# Shaping a nanobody against a DUF1904 protein

The target is a DUF1904 domain-containing protein from Pseudobdellovibrionaceae.

Target sequence: MPHIRIRSLSDSAVQDLSASLPTELAKILNTPEDNFTIEKIATTFYRHGKSLPDGEGDPMIEFLWFDRGSEIRDAAAKKVTDLVRQHTTSEYIAVVFANLPPDHYYENGVKF

Starting nanobody, numbered sequentially rather than by an antibody scheme: EVQLVESGGGLVQAGGSLRLSCVASGIKLRGFEVAWYRQPPGNERDWVATIVGKYSGEADSVKGRFTVSRDNAKNTLYLQMNSLEPEDTATYYCWDSIRQIWGQGTLVTVSS

Computed backbone of the complex, before any changes:
Amino acid sequence: MPHIRIRSLSDSAVQDLSASLPTELAKILNTPEDNFTIEKIATTFYRHGKSLPDGEGDPMIEFLWFDRGSEIRDAAAKKVTDLVRQHTTSEYIAVVFANLPPDHYYENGVKF
Amino acid sequence: EVQLVESGGGLVQAGGSLRLSCVASGIKLRGFEVAWYRQPPGNERDWVATIVGKYSGEADSVKGRFTVSRDNAKNTLYLQMNSLEPEDTATYYCWDSIRQIWGQGTLVTVSS
Repeated sequence: MPHIRIRSLSDSAVQDLSASLPTELAKILNTPEDNFTIEKIATTFYRHGKSLPDGEGDPMIEFLWFDRGSEIRDAAAKKVTDLVRQHTTSEYIAVVFANLPPDHYYENGVKF
Repeated sequence: EVQLVESGGGLVQAGGSLRLSCVASGIKLRGFEVAWYRQPPGNERDWVATIVGKYSGEADSVKGRFTVSRDNAKNTLYLQMNSLEPEDTATYYCWDSIRQIWGQGTLVTVSS
């Protein structure tokens, strides 16, 4: 873990990002590329009474992870933004970090 | 309290091998991201290798020579160092990246 959730990008964009994000973020986090999991969340956004179908809203990238301090978080946010910029014409890209308490995470029924 | 204690450092001839240990208490290493760093004399701390879950990765400078592994029953992280070079001389530290806790370090000196 980190687990990365991607909204409002195409399947092909997420497929491409699934190759580049682990490679580039591993350098920032000093962690194996295989530590990252990536999912596309099909999402319909709503703005001012109109729907934006999946892939047509502004990209939103959410990290579910354990906190690694602001220096690493800031570097990761910048790298994610730079890479996502290559896959969208949107002027707005949101990167959000949701920190897990380590003692709230279980793998195969075993507490971390 | 989470604590990491390194051991196994010492003086070794170039071309030799050494195995470092990092024993953890207060956490289980099985599910956590734990790493080796080294600080050469008069230099900054450099990443060496990380293990997380079933995944591991090493810095390019040690790839093929150093291997990180874990023994979950002993709650111990290992660094196997082969084909040692004088440039590998450093204090080696164990690091819990999630809790941001360092061990005290163990000195490795590689003589020519």

All structures and binding effects described here are computed predictions, not laboratory measurements.

## CDR2 and the target's Pro32

The starting nanobody is the first template, the running best on which each step builds. What happens when it takes Tyr55 to Asp and Gly57 to Pro in CDR2, plus Arg99 to Tyr in CDR3?

Result: A large predicted loss. In the template, Tyr55 rests against the target's Pro32 and Asp34, while the other two positions only graze the surface. The variant cannot be placed reliably. Charge repulsion from the new aspartate or backbone strain from proline could be responsible.

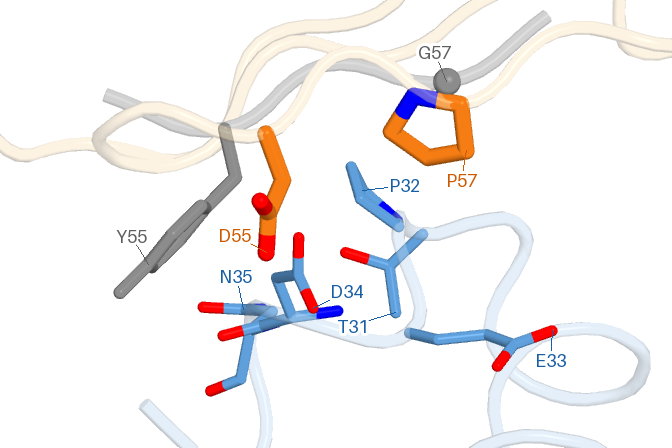
Tyr55 to Asp and Gly57 to Pro, overlaid on the template's pose near target Pro32 and Asp34, with old side chains gray, new ones orange and target residues blue. Dashes in these pictures mark polar contacts in a single prediction; only those that persist from model to model count as bonds in the text.

How does the binder fare with Gly31 to Glu in CDR1, plus Thr50 to Val and Tyr55 to Trp in CDR2?

Result: It is predicted to bind far worse. Thr50 hydrogen-bonds to the backbone of target Asn30 and lies against Thr31 and Pro32 beside it. Valine has threonine's shape but no hydroxyl for that bond. With three substitutions and no dependable pose, this is only one possible cause.

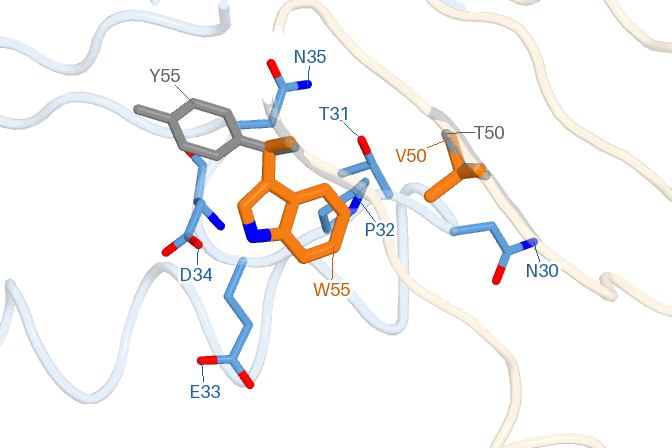
Tyr55 to Trp and Thr50 to Val, overlaid on the template's pose along target Asn30 through Asn35.

What about Thr50 to Ser alone?

Result: The modelled interface deteriorates sharply, leaving no trustworthy binding mode. Serine keeps the hydroxyl but lacks the methyl group, which suggests that threonine's packing or its restricted orientation matters too.

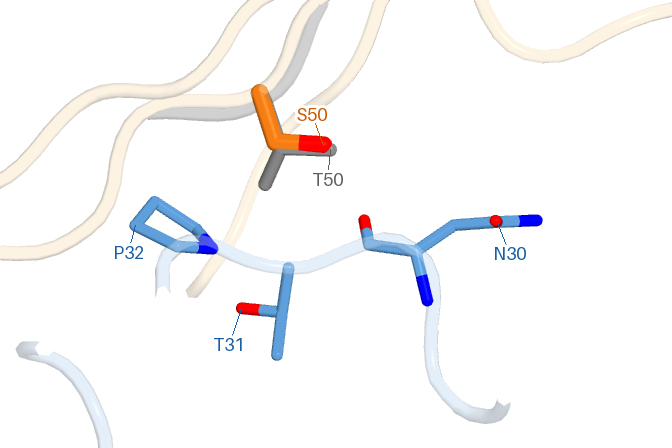
Thr50 to Ser, overlaid on the template's pose beside target Asn30, Thr31 and Pro32.

What does Ser56 to Trp do in CDR2?

Result: Predicted affinity is about the same, and the template stays. Both side chains only brush the target's Pro32, so the large ring apparently finds little to cover. The binder's Ile98 gains contact with target Phe112, without evident benefit.

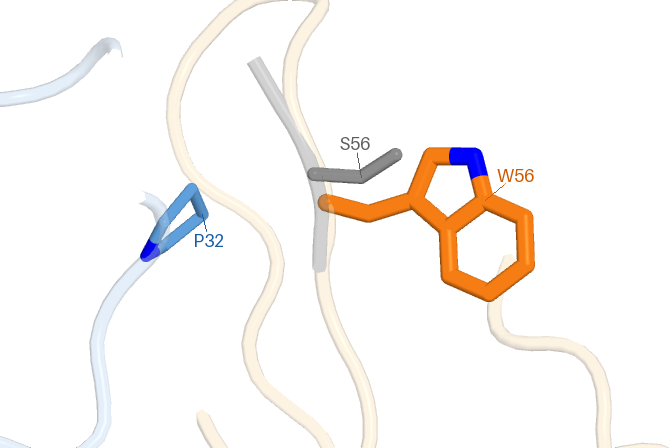
Ser56 to Trp near target Pro32.

How does the same loop respond to Val52 to Leu?

Result: Predicted affinity is much lower. Val52 nestles against the target's Pro32 and Asn35, whereas the variant has no reliable placement. Leucine is also hydrophobic, but longer and branched farther out, so the site probably selects for shape.

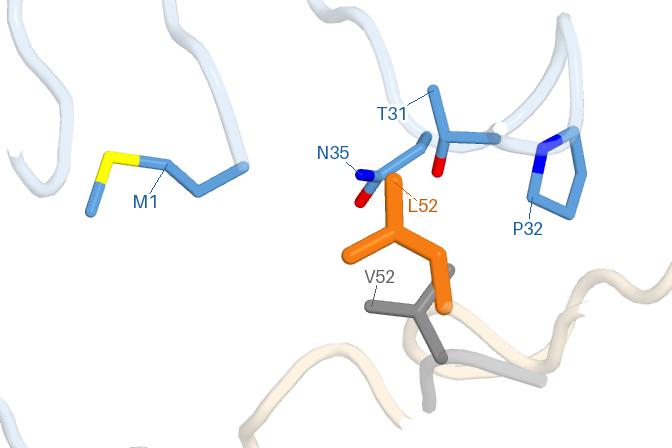
Val52 to Leu, overlaid on the template's pose by target Pro32 and Asn35.

What follows from pairing Gly31 to Ala with Tyr55 to Asp?

Result: The pair is inferior by the score, and its pose is uncertain. Gly31 only skims the target's Phe112. Replacing the binder's Tyr55 again puts a negative charge near target Asp34, a plausible cost, though alanine could also contribute.

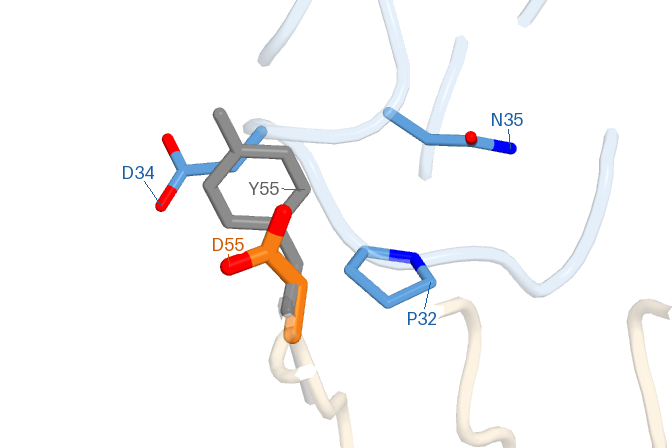
Tyr55 to Asp with target Pro32, Asp34 and Asn35.

## CDR3 and CDR2 along the target's loops

What is the effect of Ser97 to Lys in CDR3?

Result: The binder is predicted to bind much worse. Ser97 makes only glancing contact with the target's Asp67. Lysine might seem a natural partner for that acid, but no convincing complex emerges, perhaps because the target's neighbouring Arg68 repels it.

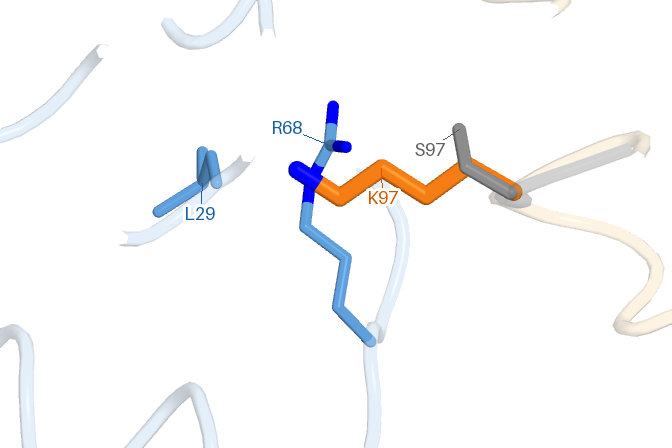
Ser97 to Lys, overlaid on the template's pose near target Leu29 and Arg68.

How do Tyr55 to Ser and Gly57 to Pro perform together?

Result: They bring a large predicted loss. Both positions lie by the target's Pro32 in the template, but their new contacts cannot be assigned. Proline at 57 is shared with the first step, raising the suspicion that its rigid backbone distorts CDR2.

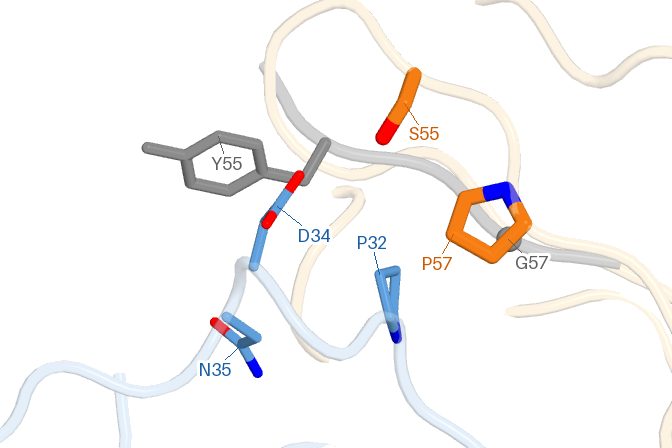
Tyr55 to Ser and Gly57 to Pro, overlaid on the template's pose by target Pro32, Asp34 and Asn35.

What comes of Gly31 to Asp, Thr50 to Ile and Ile98 to Leu, one in each binding loop?

Result: The combination is far inferior by the score, with no settled pose. In the template, Ile98 leans on the target's Phe66 and Pro102, and leucine may fit differently. Isoleucine at 50 also lacks the hydroxyl that bonds to target Asn30. These effects cannot be separated.

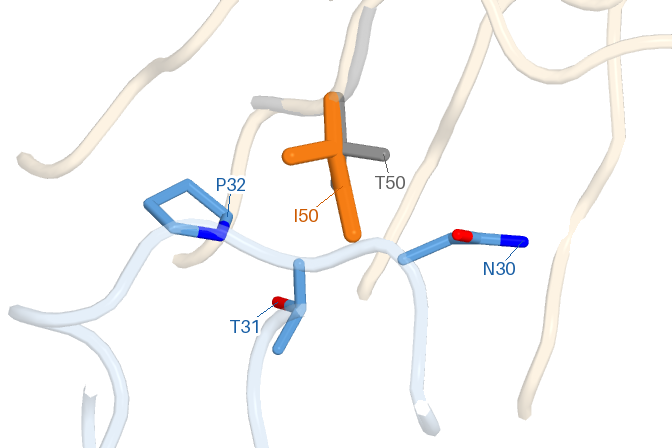
Thr50 to Ile, overlaid on the template's pose beside target Asn30, Thr31 and Pro32.

What does Ser97 to Gln do in CDR3?

Result: The modelled interface improves, and this variant becomes the template. Where serine hardly reached the target, glutamine hydrogen-bonds to the backbone of its Asp67 and lies along its Arg68. The binder's Phe32 also gains contact with target Pro102. A neutral amide seems to supply reach without lysine's positive charge.

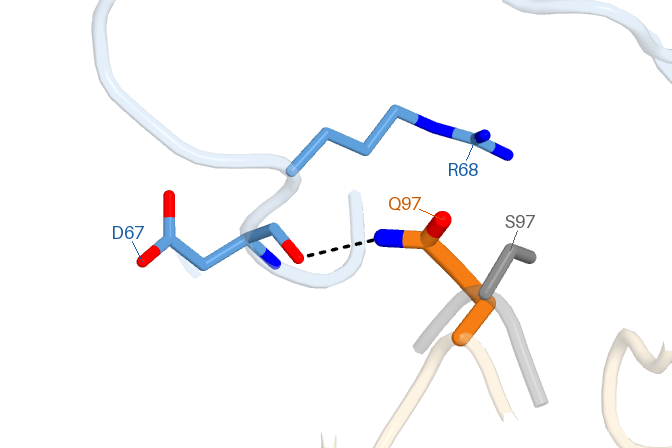
Ser97 to Gln with target Asp67 and Arg68.

And the same side chain in CDR2, with Thr50 to Gln?

Result: Predicted affinity falls steeply, and the binder's placement becomes unreliable. Glutamine can form hydrogen bonds, but is probably too long to reproduce threonine's close fit against the backbone of target Asn30.

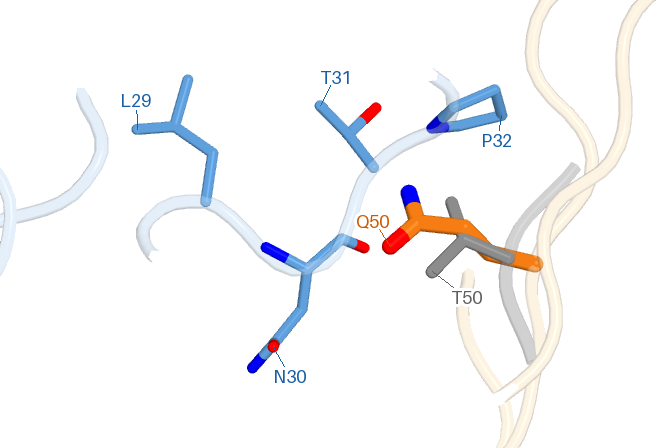
Thr50 to Gln, overlaid on the template's pose along target Leu29 through Pro32.

## Around the target's Phe112

What happens with Gly53 to Arg in CDR2?

Result: A predicted gain, carried into the template. Glycine scarcely meets the target's Phe112. Arginine packs against that ring, hydrogen-bonds to target Tyr105 and forms a salt bridge with target Glu107. Its long stem and charged tip appear well matched to this aromatic and acidic patch. Elsewhere, the binder's Ile98 picks up target Phe112, while its Phe32 leaves target Pro102.

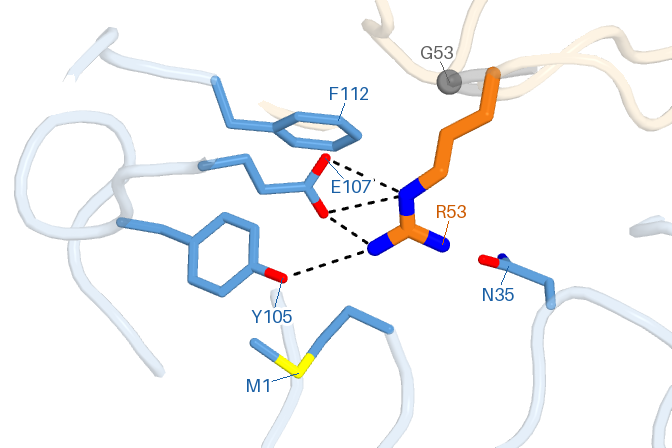
Gly53 to Arg with target Tyr105, Glu107 and Phe112.

How does the binder respond to Phe32 to Arg in CDR1 with Gly57 to Asp in CDR2?

Result: It is predicted to bind better, so both substitutions join the template. Phe32 lay against the target's Lys111 and Phe112; arginine keeps the Phe112 contact and adds a hydrogen bond to that residue's backbone. Asp57 settles onto target Pro32, which glycine only grazed.

The binder's Arg99 now meets target Pro102 and forms a salt bridge with Asp103, and its Arg53 bonds to target Asn35. Neither substitution can claim the gain alone.

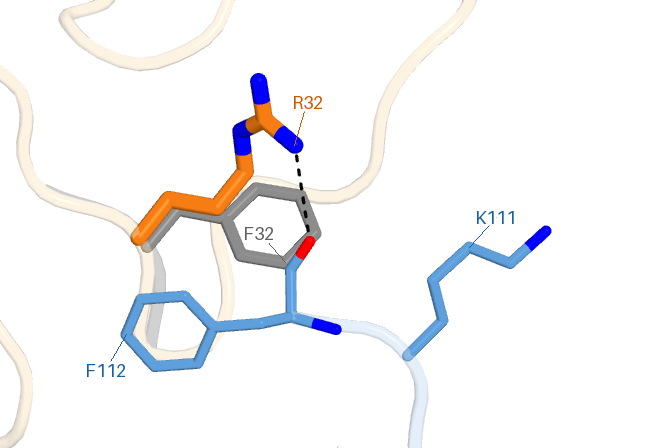
Phe32 to Arg beside target Lys111 and Phe112.

## CDR2 and CDR3, from Pro32 to Phe66 on the target

What does Ser56 to Thr change?

Result: The modelled interface is essentially unchanged, and serine stays. Threonine, like tryptophan earlier, only skirts the target's Pro32, consistent with a peripheral position.

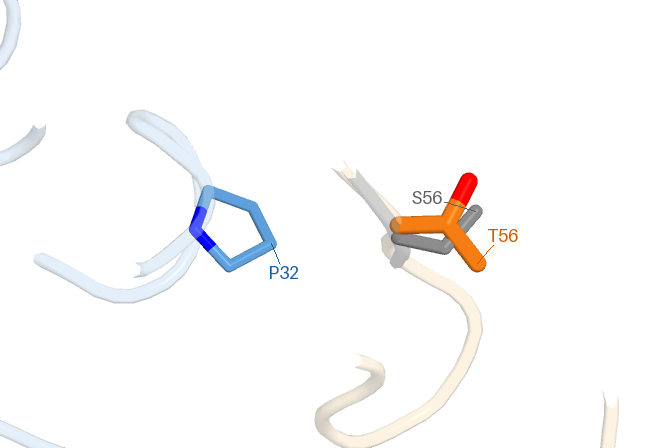
Ser56 to Thr near target Pro32.

What about Lys54 to Arg and Tyr55 to Ser in CDR2, with Ile98 to Ala in CDR3?

Result: The variant is about level by the score and is not adopted. Neither residue at 54 holds a lasting contact. Ser55 still touches the target's Pro32 and now hydrogen-bonds to its Asp34. Ala98 keeps target Phe66 but gives up Pro102 and Phe112.

Elsewhere, the binder's Lys28 reaches target Val110, its Gln97 bonds to target Arg68, and its Arg99 replaces its Arg32 in bonding to the target's Phe112 backbone. Binder Arg53 loses target Asn35 and Phe112. Gains and losses may roughly cancel.

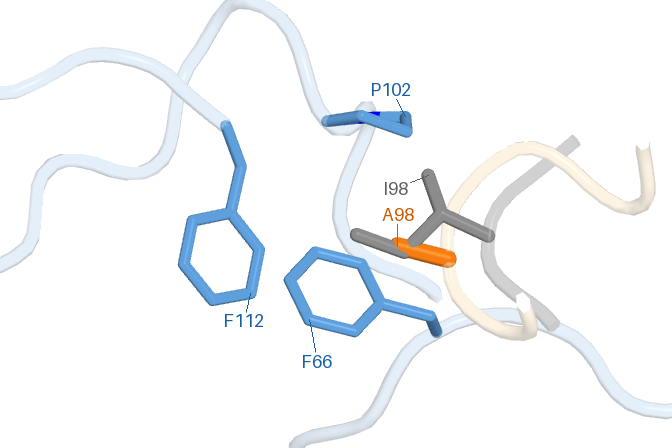
Ile98 to Ala with target Phe66, Pro102 and Phe112.

How do Val52 to Met in CDR2 and Gln100 to Arg in CDR3 fare?

Result: The modelled interface deteriorates severely, with no credible pose. Methionine may crowd valine's site at target Pro32 and Asn35. Arginine replaces a glutamine that bonds to the target's Asp67 backbone, and may bring positive charge near its Arg68. Either could be responsible.

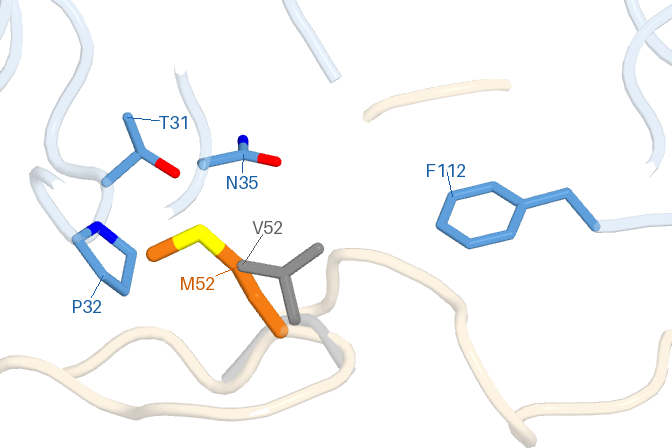
Val52 to Met, overlaid on the template's pose by target Pro32, Asn35 and Phe112.

What does Tyr55 to Ser do by itself?

Result: Predicted affinity holds roughly steady, and the template keeps tyrosine. Serine retains contact with the target's Pro32 and trades packing against Asp34 for a hydrogen bond to it. The ring thus seems dispensable here. That adds to the suspicion about proline at binder position 57, although it was tried on an earlier template.

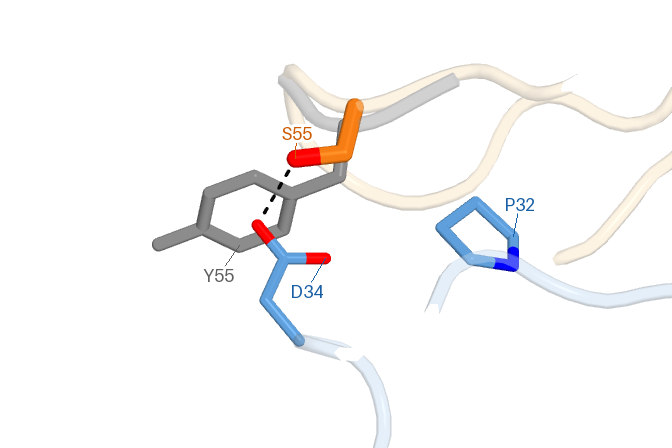
Tyr55 to Ser with target Pro32 and Asp34.

What follows from Val52 to Ala with Arg99 to Pro?

Result: A large predicted loss, with the binding mode unresolved. Alanine offers less surface to the target's Pro32 and Asn35. Proline cannot keep arginine's salt bridge to target Asp103 and may bend CDR3. Their shares of the loss are unknown.

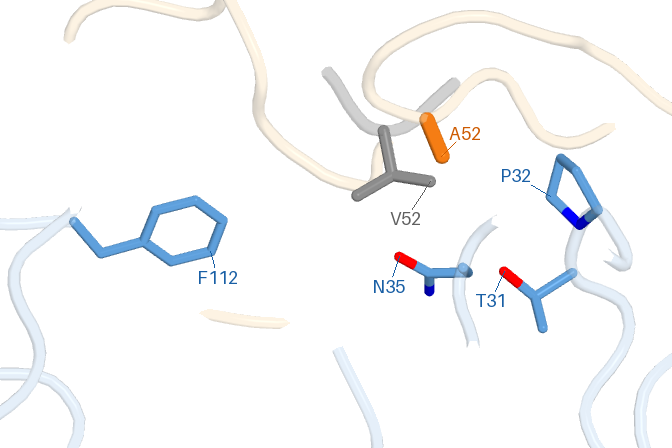
Val52 to Ala with target Thr31, Pro32, Asn35 and Phe112.

What happens when Lys54 to Arg and Ile98 to Ala are combined with Asp57 to Ala?

Result: Predicted affinity is higher, and all three substitutions enter the template. Arg54 has no stable partner, Ala57 rests on target Pro32 as aspartate did, and Ala98 retains only target Phe66. The surrounding contacts shift just as they did when Arg54 and Ala98 came with Ser55.

Because that combination made little difference, Ala57 is a plausible contributor, perhaps by removing negative charge near the target's Asp34. It is never tested alone, however, and the contacts do not explain the gain.

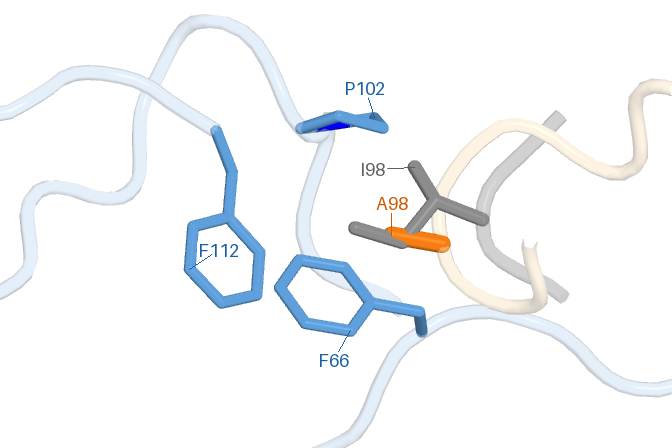
Ile98 to Ala beside target Phe66, Pro102 and Phe112.

## The whole interface

This last template is the best design overall and is predicted to bind far better than the start. It carries Phe32 to Arg, Gly53 to Arg, Lys54 to Arg, Gly57 to Ala, Ser97 to Gln and Ile98 to Ala.

Final sequence: EVQLVESGGGLVQAGGSLRLSCVASGIKLRGREVAWYRQPPGNERDWVATIVRRYSAEADSVKGRFTVSRDNAKNTLYLQMNSLEPEDTATYYCWDQARQIWGQGTLVTVSS

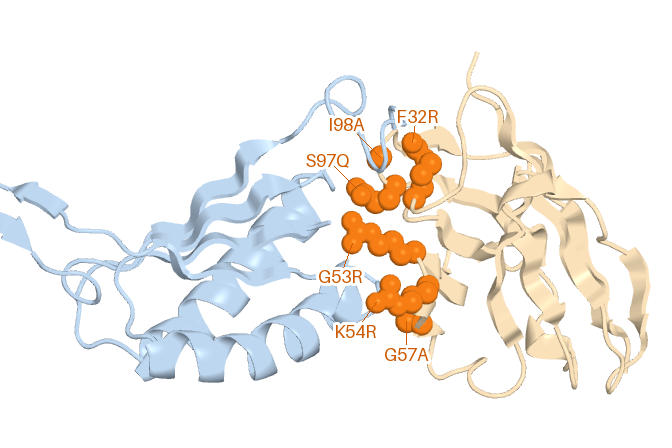
The final complex, with the target pale blue, the binder pale orange and side chains that differ from the start as orange spheres.

Along the target's Asn30 through Asn35, the predictions favor a close fit from compact, branched side chains: the binder's Thr50, with both hydroxyl and methyl, and its Val52. Two binder residues that were never varied support them. Trp47 bonds to the target's Asn30 backbone, while Glu33 bonds to target Thr31 and Asn35 and pairs with Arg68.

Around that core, the predictions favor long polar side chains with suitable partners. The binder's neutral Gln97 engages target Phe66 through Arg68, its Arg53 pairs with target Glu107, and its Arg99 pairs with target Asp103. Arginine at binder position 32 and alanines at 57 and 98 are favored only as parts of combinations. Position 55 accepts tyrosine or serine, and 56 tolerates small and large side chains.

The predictions argue against replacing the binder's Thr50 or Val52, even conservatively, and against lysine at 97. Aspartate at 55, proline at 57 or 99, arginine at 100 and replacements for Gly31 also warrant caution, though each appears only alongside other substitutions.